User: I'm looking at a site on a DUF4123 domain-containing protein from Burkholderiales, and its chemistry seems split. Leucines line a helix, while arginines and acidic residues sit close by. What must a small binder manage there? These are the two starting sequences.

Target: MNAAALATAQIRSALWDRPDGRVHAVVDGGVIPGLLERLQAGQSVGWDCLQRGALKPEAAAQAAYIVELQPEADLTGWLLGEACTAFEGWGVLMTSNRPLLAMREHSRDLAEVRTPEGRRRPWRWWDPELLALLLPGLAPSQLDAFFAAGQQLVCPGARRWTWWQRLDGVLDSQVRERVN

Starting binder: MSDEELLELIKKVLDVLIRRAKKYGDLDEEDIVDYVLEMYKGQGLNEDIIKVVREYAAKNFNK

Modelled complex:
């Protein structure tokens, strides 16, 4: 059916398929050096750290950030293009009709593991390698947590792109190859 | 999914989590085990699977 590889423009079109759709990226500062500086200097108007509370500069540089992408922004073109080859596994995209604040809270809720002593620990749920292994093995109620915002999860790659969604309680996925 | 298939999947997830924890220092062995058991509890984890998960994590995290 969709054996043809995707060009960057087709990826962009698929991500903003709905007229009122929004796209958020969770981007790992531990994978992209200088991510925070790029966000501060860019034209993106909406981004925030997934770590709650104040961070020391070194931790802020390594943190994950959620960014509302605009289809024509320079940051968008870079993340969908060069970043996918230069920084494999940089993060995940989410398509939805939800605003940044809702997607930030959803993303933060996913990012914590509770220890037996009740202490919360960060965990990198936005790792595409981890998502590809984890999602197919989860029970329906646990998948409900990952898709609670009604979003599609999109794992970018240098070549392989995977769209994940829930359809009537069933995990659904589509794998597409990108051109280049 | 058979128990054998589930355990093979869990080991792959543990490998990724261990690699990340060693790189970032954000999770310890106990955290990783607790997370995997929580995430897969809906699959009906029996005591034999849980034992293997704990042994696998202990061996691979501490090497």
């Amino acid at each position: 059916m969709n054996a043809a590889a995707l060009a960057t423009a087709q990826i962009r079109s698929a991500l903003w398929d709905r007229p009122d759709g929004r796209v958020h990226a969770v981007v790992d500062g531990g994978v992209i050096p200088g991510l925070l500086e790029r966000l501060q200097a860019g034209q993106s108007v909406g981004w925030d750290c997934l770590q709650r509370g104040a961070l020391k500069p070194e931790a802020a540089a390594q943190a994950a950030y959620i960014v509302e992408l605009q289809p024509e922004a320079d940051l968008t073109g870079w993340l969908l293009g060069e970043a996918c080859t230069a920084f494999e596994g940089w993060g995940v995209l989410m398509t939805s009709n939800r605003p940044l604040l809702a997607m930030r809270e959803h993303s933060r809720d996913l990012a914590e593991v509770r220890t037996p002593e009740g202490r919360r620990r960060p965990w990198r749920w936005w790792d595409p390698e981890l998502l590809a292994l984890l999602l197919p093995g989860l029970a329906p109620s646990q998948l409900d947590a990952f898709f609670a915002a009604g979003q599609q999860l999109v794992c970018p790659g240098a070549r392989r792109w995977t769209w994940w969604q829930r359809l009537d309680g069933v995990l659904d996925s589509q794998v597409r190859e990108r051109v280049n | 999914m058979s128990d054998e298939e589930l355990l093979e999947l869990i080991k792959k997830v543990l490998d990724v989590l261990i690699r990340r924890a060693k790189k970032y220092g954000d999770l310890d062995e106990e955290d990783i085990v607790d997370y995997v058991l929580e995430m897969y509890k809906g699959q009906g984890l029996n005591e034999d699977i849980i034992k293997v998960v704990r042994e696998y994590a202990a061996k691979n995290f501490n090497k």

Model: It has to cover grease and pair charges at once. The target offers Leu130, Leu133, Leu134 and Leu138, with Trp123 nearby. Around them lie basic Arg119, Arg121 and Arg124, and acidic Asp127 and Glu129. In the starting model, the binder's first helix sets Leu9, Val13, Val16 and Leu17 against the greasy part, while its Arg19 and Arg20 pair with the target's acids. Asp26, in the loop, and Asp31, in the second helix, pair with target arginines. All of this is computed: the structures and every shift in binding are predictions, not measurements. A variant predicted to bind better becomes the parent sequence; otherwise the parent stays as it is.

User: Start with the second helix: Tyr35 to Arg together with Gln43 to Tyr. Tyr35 packs against the target's Val113 and Trp123 and hydrogen-bonds to Trp123. Gln43's side chain hydrogen-bonds to the backbone of Gly137. Would this pair of changes likely compromise the hold of the binder on the target?

Model: Yes, the predicted hold is weaker, so the parent sequence stays. Arg35 still lies against Val113 and Trp123 but loses the hydrogen bond. Tyr43 keeps its bond to Gly137 and packs there too. Elsewhere, Leu9 loses Leu133 and Met39 loses Phe146. One plausible reason is that Arg35 adds positive charge near the target's Arg121, though the two changes can't be separated.

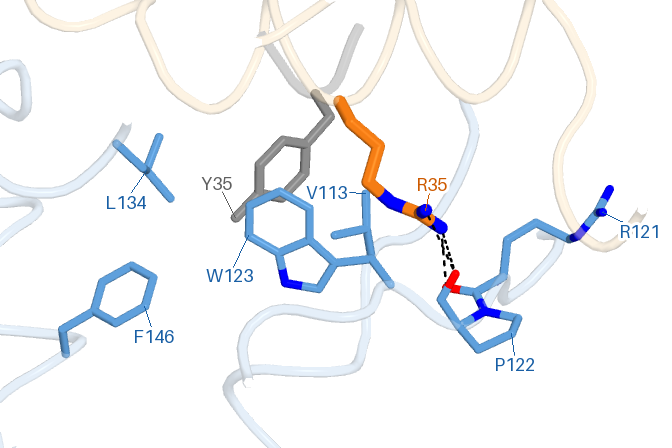
Tyr35 to Arg, with the old side chain in gray, the new one in orange and target residues, including Val113, Arg121 and Trp123, in blue. Here and below, any dashes link polar atoms that lie close in one sampled model; only those that persist from model to model count as bonds in the text.

User: Next, three changes: Leu17 to Met, Leu27 to Ile and Glu30 to Asp. Leu17 covers Trp123 and Leu130, Leu27 in the loop covers Arg121, and Glu30 sits near the target's Glu117, like charge facing like. What's the effect on binding to the target?

Model: Neutral, by prediction, so nothing is carried forward. Met17 keeps Leu130 but not Trp123, Ile27 only grazes Pro122, and Asp30 has no lasting contact. Each change preserves the general character of the side chain, greasy for greasy and acid for acid, which may be why so little shifts.

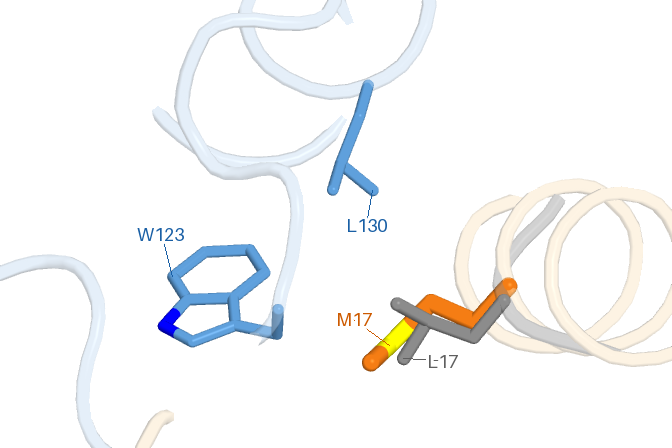
Leu17 to Met beside the target's Trp123 and Leu130.

User: Consider Leu9 to Phe, Glu30 to Gln and Tyr40 to Leu. Leu9 packs on Leu133, Glu30 is still near Glu117, and Tyr40, in the second helix, packs on Leu134 and Gly137. Is this set likely to be harmful to binding?

Model: Yes, likely harmful, and the parent sequence is kept. Phe9 actually reaches more of the target: Leu133, Leu134 and Gly137. Gln30 finds no stable partner, however, and Leu40 makes only slight contact with Gly137 and Gln142. Glu38 loses its backbone hydrogen bond to Gln142, and Met39 loses Leu138 and Phe146. The loss of Tyr40's aromatic surface may contribute, but the set doesn't show which change matters.

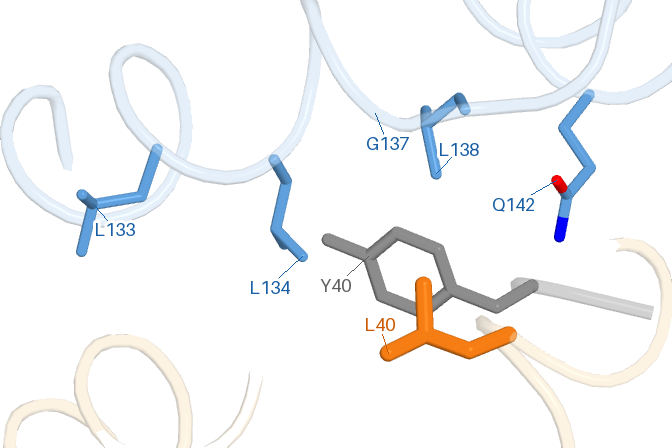
Tyr40 to Leu near the target's Leu134, Gly137 and Gln142.

User: Now the first helix, with Val16 to Lys and Tyr24 to Thr. Val16 packs on Glu129 and Leu130; Tyr24, near the helix's end, packs on Gly30 and Arg124. Is this variant an upgrade over the parent sequence for binding?

Model: No, it's a downgrade, and the predicted loss is large. The model no longer places the binder reliably, so there are no new contacts worth reading. Both changes swap a larger or greasier surface for something more polar, which plausibly hurts, but the blame can't be divided between them.

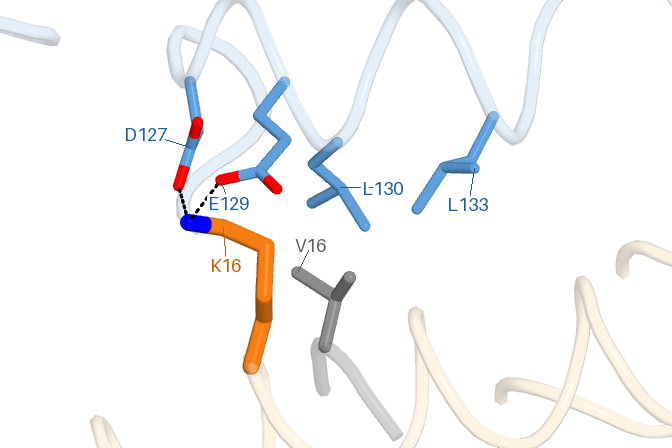
Val16 to Lys near the target's Glu129 and Leu130.

User: I would be grateful to learn whether the variant with Val13 to Asn, Tyr24 to Val and Met39 to Trp is expected to keep, gain or lose binding to the target. Val13 packs on Leu133, and Tyr24 on Gly30 and Arg124. Met39 packs on Leu134, Leu138 and Phe146, and its backbone hydrogen-bonds to Gln142.

Model: Likely to lose binding, and by a wide margin. Again the predicted placement is too uncertain to yield contacts. Asn13 puts a polar group where a greasy one met Leu133, a reasonable suspect, yet the other two changes could matter as much. The parent sequence is unchanged.

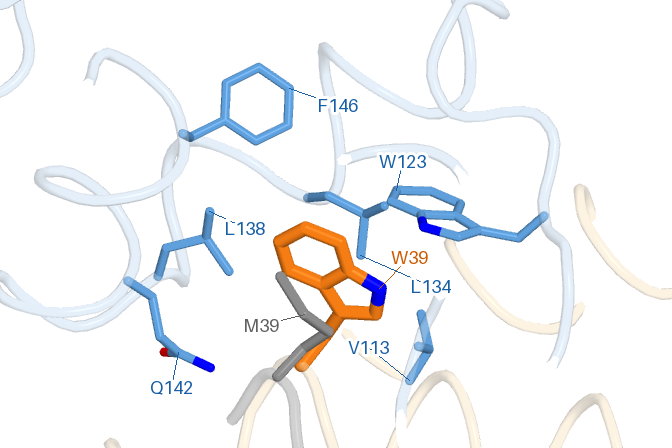
Met39 to Trp among the target's Trp123, Leu134, Leu138 and Phe146.

User: Here is a single change, Tyr40 to Asp. In the parent sequence, Tyr40 packs on Leu134 and Gly137. Rate it: helps, hurts, or neutral?

Model: Hurts, according to the prediction. Asp40 touches Gln142 only lightly. Val13 gains Leu134, but Glu38's backbone bond to Gln142 goes, as do Met39's contacts with Leu138 and Phe146. A charged side chain probably suits poorly a position that had packed against a leucine. Tyr40 stays.

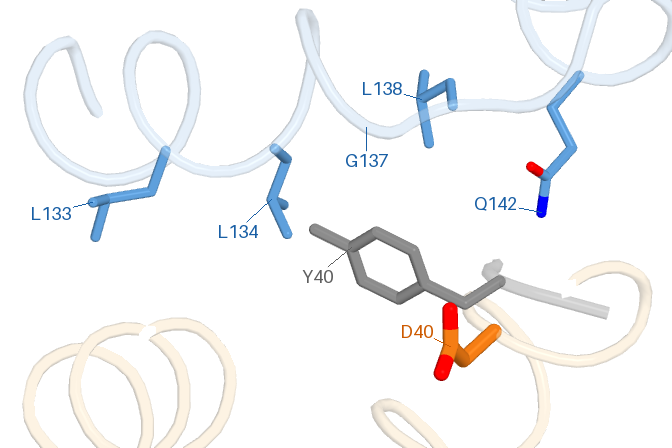
Tyr40 to Asp near the target's Leu134, Gly137 and Gln142.

User: Leu17 to Arg, also on its own. Leu17 lies on Trp123 and Leu130. Would this change likely compromise the hold of the binder on the target?

Model: Yes, badly, in the model's view. The complex has no dependable predicted arrangement, so Arg17's contacts can't be described. The likely problem is a positive charge in place of a greasy side chain. Methionine, greasy as well, came with no clear loss at this position. The parent keeps Leu17.

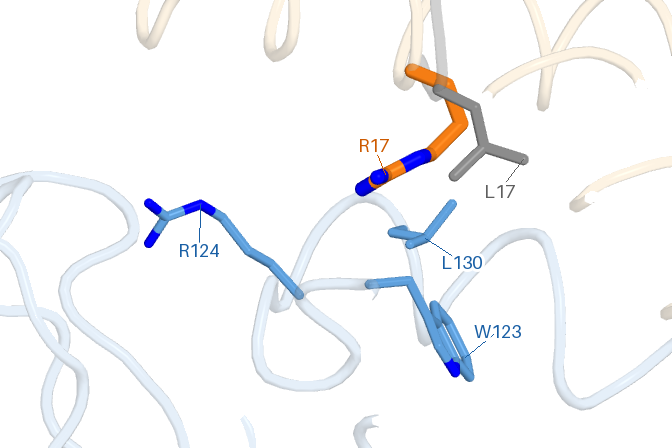
Leu17 to Arg beside the target's Trp123, Arg124 and Leu130.

User: What's the effect of Met39 to Ser on binding to the target? Met39 packs on Leu134, Leu138 and Phe146, with a backbone hydrogen bond to Gln142.

Model: Neutral, as predicted, so the parent sequence retains Met39. Ser39 just skims Leu134, Gly137, Leu138, Ala139 and Gln142. Meanwhile the binder's Leu27 gains Trp123 and Tyr35 gains Leu134. That new greasy contact may offset what the small, polar serine gives up.

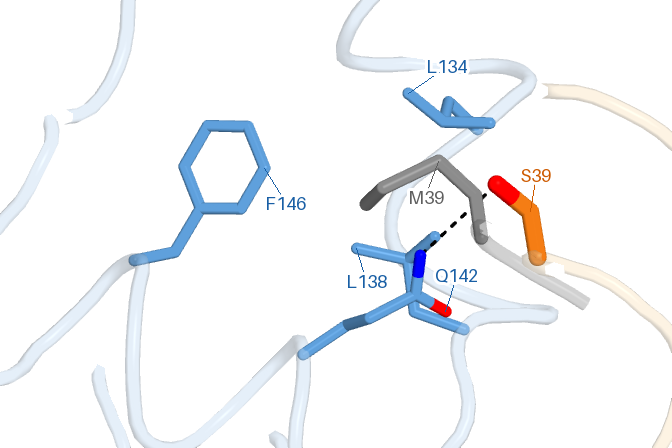
Met39 to Ser near the target's Leu134, Leu138, Gln142 and Phe146.

User: Lys12 to His, Arg19 to Gln and Asp26 to Trp come together. Lys12 packs on Leu133 and Arg19 forms a salt bridge with Glu129. Asp26 forms one with Arg124, and its backbone hydrogen-bonds to Arg121. Is this combination likely to be harmful to binding?

Model: Yes, likely harmful. Trp26 packs on Pro122, Trp123 and Leu130, His12 stays on Leu133, and Val16 gains Leu133. Gln19, though, holds nothing steadily. Leu9 and Val13 lose Leu133, and Glu38 loses its backbone bond to Gln142. Two salt bridges are gone, which the added greasy contact may not repay. The parent sequence stands.

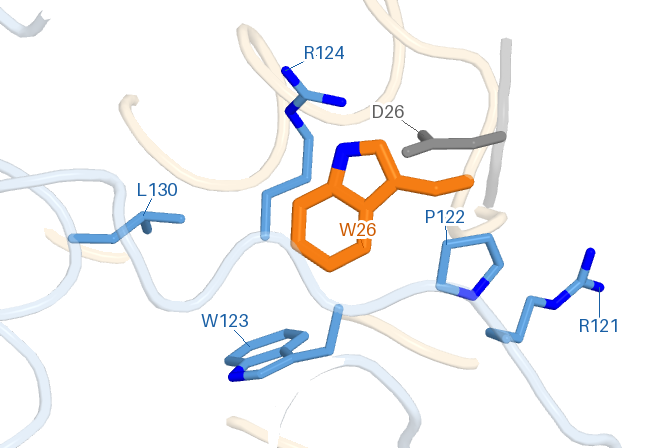
Asp26 to Trp near the target's Pro122, Trp123, Arg124 and Leu130.

User: Glu38 to Tyr, by itself. Glu38's listed contact is a hydrogen bond from its backbone to Gln142. Is this change an upgrade over the parent sequence for binding?

Model: Yes, it's a predicted upgrade, and Tyr38 joins the parent sequence. The backbone bond to Gln142 is still there, and no other contact changes. The contacts therefore don't explain the gain, although as the only change, Tyr38 can be credited with it.

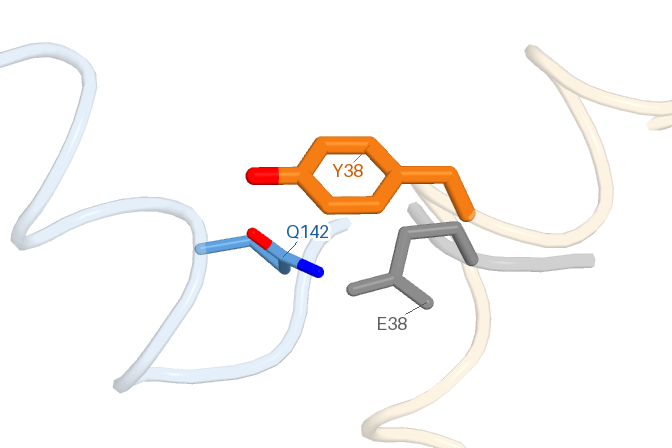
Glu38 to Tyr beside the target's Gln142.

User: With Tyr38 in place, take Tyr24 to Phe, Tyr35 to Ile and Tyr40 to Phe. Tyr24 packs on Gly30 and Arg124, Tyr35 on Val113 and Trp123, and Tyr40 on Leu134 and Gly137. I would be grateful to learn whether this variant is expected to keep, gain or lose binding to the target.

Model: Likely to gain binding, so all three changes are carried forward. Phe24 keeps both of its partners, Ile35 packs on Arg121 and Trp123, and Phe40 stays on Leu134. Leu27 gains Pro122, while Met39 loses Leu138. Glu30 and Asp34 now form salt bridges with Arg121, and that opposite-charge pairing may be part of the gain. How much each change contributes is unknown.

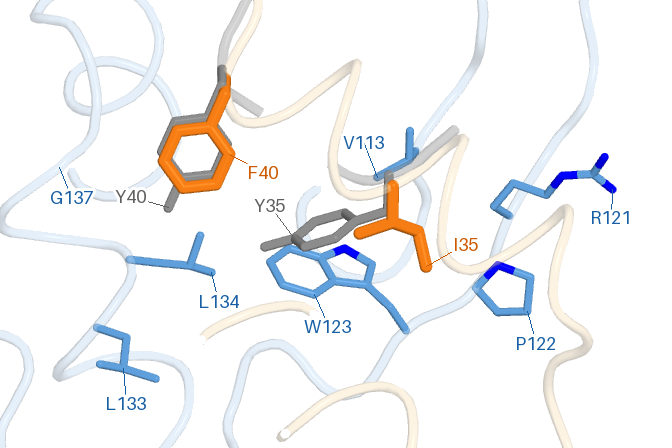
Tyr35 to Ile and Tyr40 to Phe, with target residues including Val113, Arg121, Trp123 and Leu134.

User: From that parent, Arg20 to Tyr with Tyr38 to Gln. Arg20 makes salt bridges with Asp127 and Glu129, and Tyr38 now packs on Val113. Rate the pair: helps, hurts, or neutral?

Model: Hurts, with a large predicted loss. Tyr20 hydrogen-bonds to and packs on Asp127 but no longer reaches Glu129. Gln38 still packs on Val113, with a backbone bond to Gln142. Met39's backbone also gains Gln142, and Phe40 gains Gly137. Against that, Glu30 and Asp34 lose their salt bridges with Arg121, and Ile35 loses its packing there. Fewer charge pairs is a likely cause, but the two changes remain entangled. The parent sequence is kept.

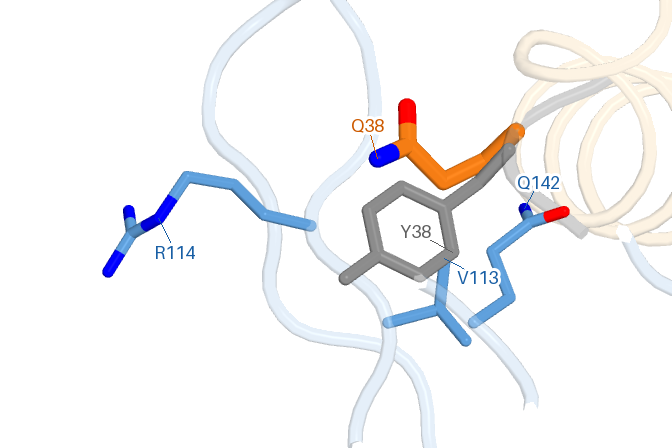
Tyr38 to Gln near the target's Val113, Arg114 and Gln142.

User: Next, Met39 to Leu and Gln43 to Tyr. Met39 packs on Trp123 and Leu134; Gln43's side chain hydrogen-bonds to the backbone of Gly137. Would these changes likely compromise the hold of the binder on the target?

Model: Unlikely; the hold would probably tighten, and both changes enter the parent sequence. Leu39 keeps the same two partners. Tyr43 keeps the bond to Gly137 and adds packing on Leu138 and Ala139. Leu9 gains Gly137, and Lys41 gains Gln142. Tyrosine's larger aromatic surface may help, but the pair was not split.

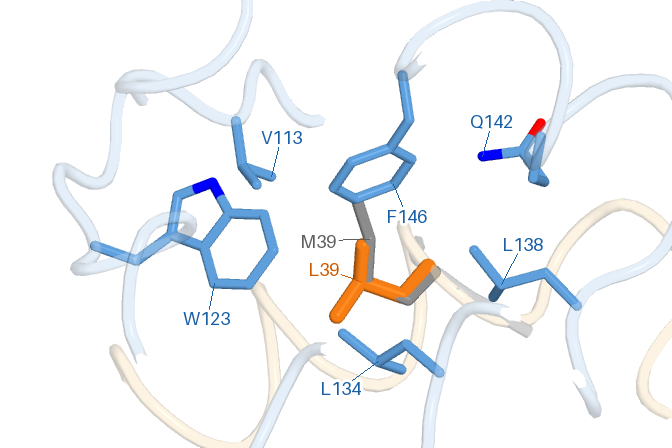
Met39 to Leu near the target's Trp123, Leu134 and Leu138.

User: Leu9 to Phe again, this time alone. Leu9 now packs on Leu133 and Gly137. What's the effect on binding to the target?

Model: Negative, by prediction. Phe9 keeps both contacts and adds Leu134, so the contacts don't explain the loss. Phenylalanine's extra bulk may simply fit less well. Leu9 stays in the parent sequence.

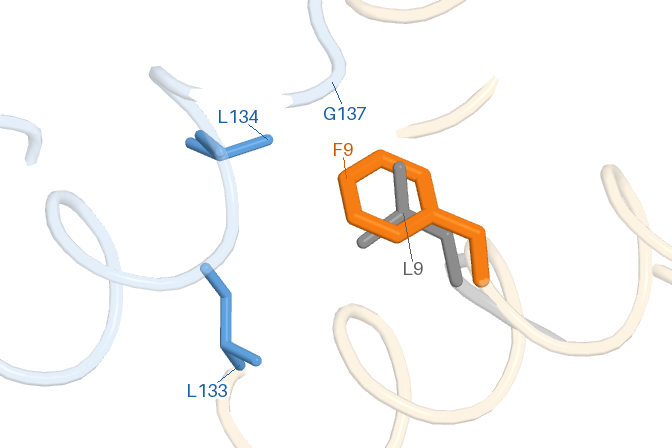
Leu9 to Phe against the target's Leu133, Leu134 and Gly137.

User: Arg19 to Lys with Ile35 back to Tyr. Arg19 forms a salt bridge with Glu129; Ile35 packs on Val113, Arg121 and Trp123. Is this pair likely to be harmful to binding?

Model: Yes, likely harmful, and severely so. Lys19 keeps the salt bridge. Tyr35 packs on Val113 and Trp123, and its side chain hydrogen-bonds to the backbone of Arg121 and Pro122. Leu39's backbone gains Gln142, and Tyr43 gains Gly137. But Leu9 loses Gly137, Glu30 loses its salt bridge with Arg121, and Asp34 loses its packing there. With the charge at 19 preserved, position 35 draws more suspicion, though that isn't proof. The parent keeps Arg19 and Ile35.

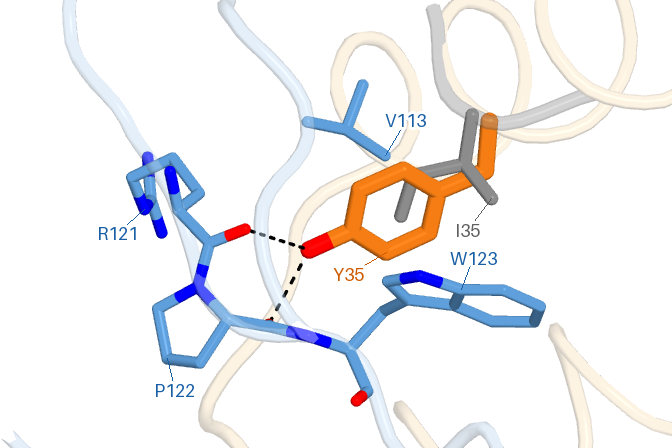
Ile35 to Tyr near the target's Val113, Arg121, Pro122 and Trp123.

User: Near the end of the second helix, Lys41 to Gln and Gly42 to Val. Lys41 packs on Gln142, and Gly42 lightly touches Ala139, Ser141 and Gln142. Is this variant an upgrade over the parent sequence for binding?

Model: No, it's a predicted downgrade. Val42 packs on Ala139 and Gln142, but Gln41 has no firm contact. Leu39's backbone picks up Gln142 as Tyr38's lets it go. Leu9 loses Gly137 and Asp34 loses Arg121. Those scattered losses may outweigh valine's greasy contact; which change causes them is unclear. The parent sequence holds.

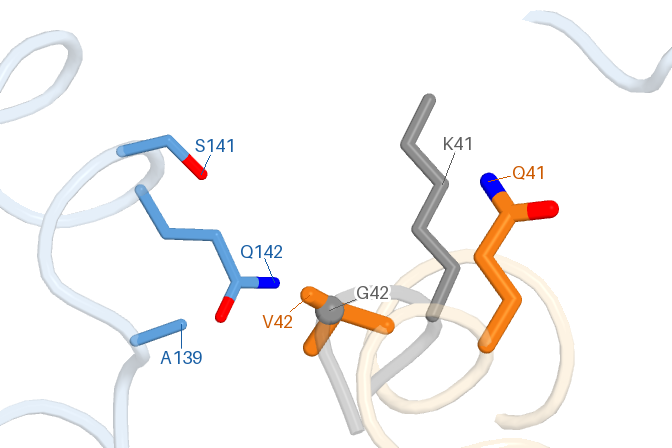
Lys41 to Gln and Gly42 to Val near the target's Ala139, Ser141 and Gln142.

User: I would be grateful to learn whether the Leu39 to Asn variant is expected to keep, gain or lose binding to the target. Leu39 packs on Trp123 and Leu134.

Model: Likely to keep it. Asn39 stays on Trp123 but gives up Leu134, and Ile35 loses Arg121. Position 39 seems to tolerate a polar side chain, as it did with serine. With no predicted gain, Leu39 remains.

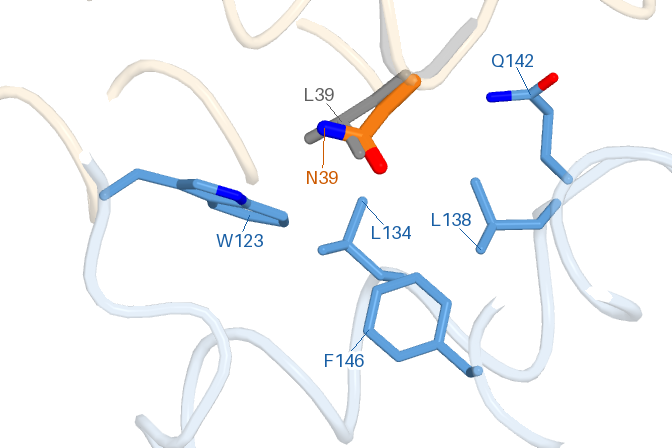
Leu39 to Asn near the target's Trp123 and Leu134.

User: Which sequence comes out best, then?

Model: The parent sequence as it now stands, with Phe24, Ile35, Tyr38, Phe40, Leu39 and Tyr43 replacing the original residues. It is predicted to bind far better than the starting binder, and its modelled interface is confident.

Best binder: MSDEELLELIKKVLDVLIRRAKKFGDLDEEDIVDIVLYLFKGYGLNEDIIKVVREYAAKNFNK

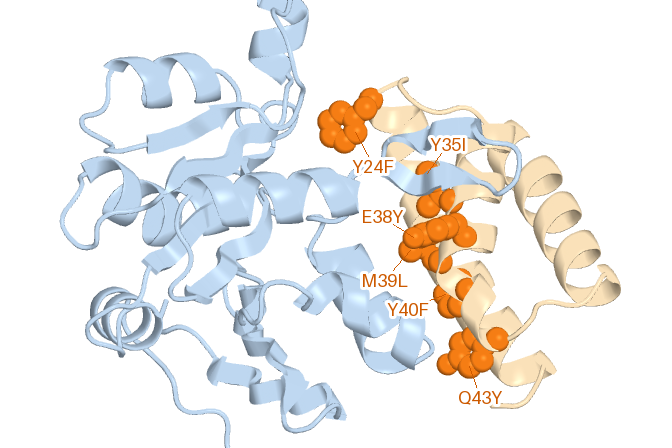
The whole complex, with the target in pale blue, the binder in pale orange and the side chains that differ from the start as orange spheres.

User: What does this target want from a binder?

Model: The predictions favor a greasy first-helix face against Leu130, Leu133 and Leu134, built from Leu9, Val13, Val16 and Leu17. Leucine beats phenylalanine at 9, and arginine at 17 is costly. Polar replacements at 13 and 16 appear only in variants that fare badly, so the caution there is weaker.

In the second helix, tyrosine is favored over glutamate at 38. Position 40 suits an aromatic side chain and disfavors aspartate. Ile35 and Tyr43 belong to the best design, but both arrived with other changes, and Tyr43 also appears in a losing pair. Position 39 is forgiving: serine and asparagine each leave predicted binding about level. An aromatic residue at 24 looks sensible, since threonine and valine appear there only in heavily losing combinations.

Charge should be matched to the target. Arg19 and Arg20 face its Asp127 and Glu129, while Asp26, Glu30, Asp31 and Asp34 face its Arg119, Arg121 and Arg124. Combinations that break these pairs tend to fare worse, though none isolates a single pair. Above all, avoid putting charge where the binder meets leucines, and don't assume that more contacts mean better binding: Phe9 gains one and is still predicted to be worse.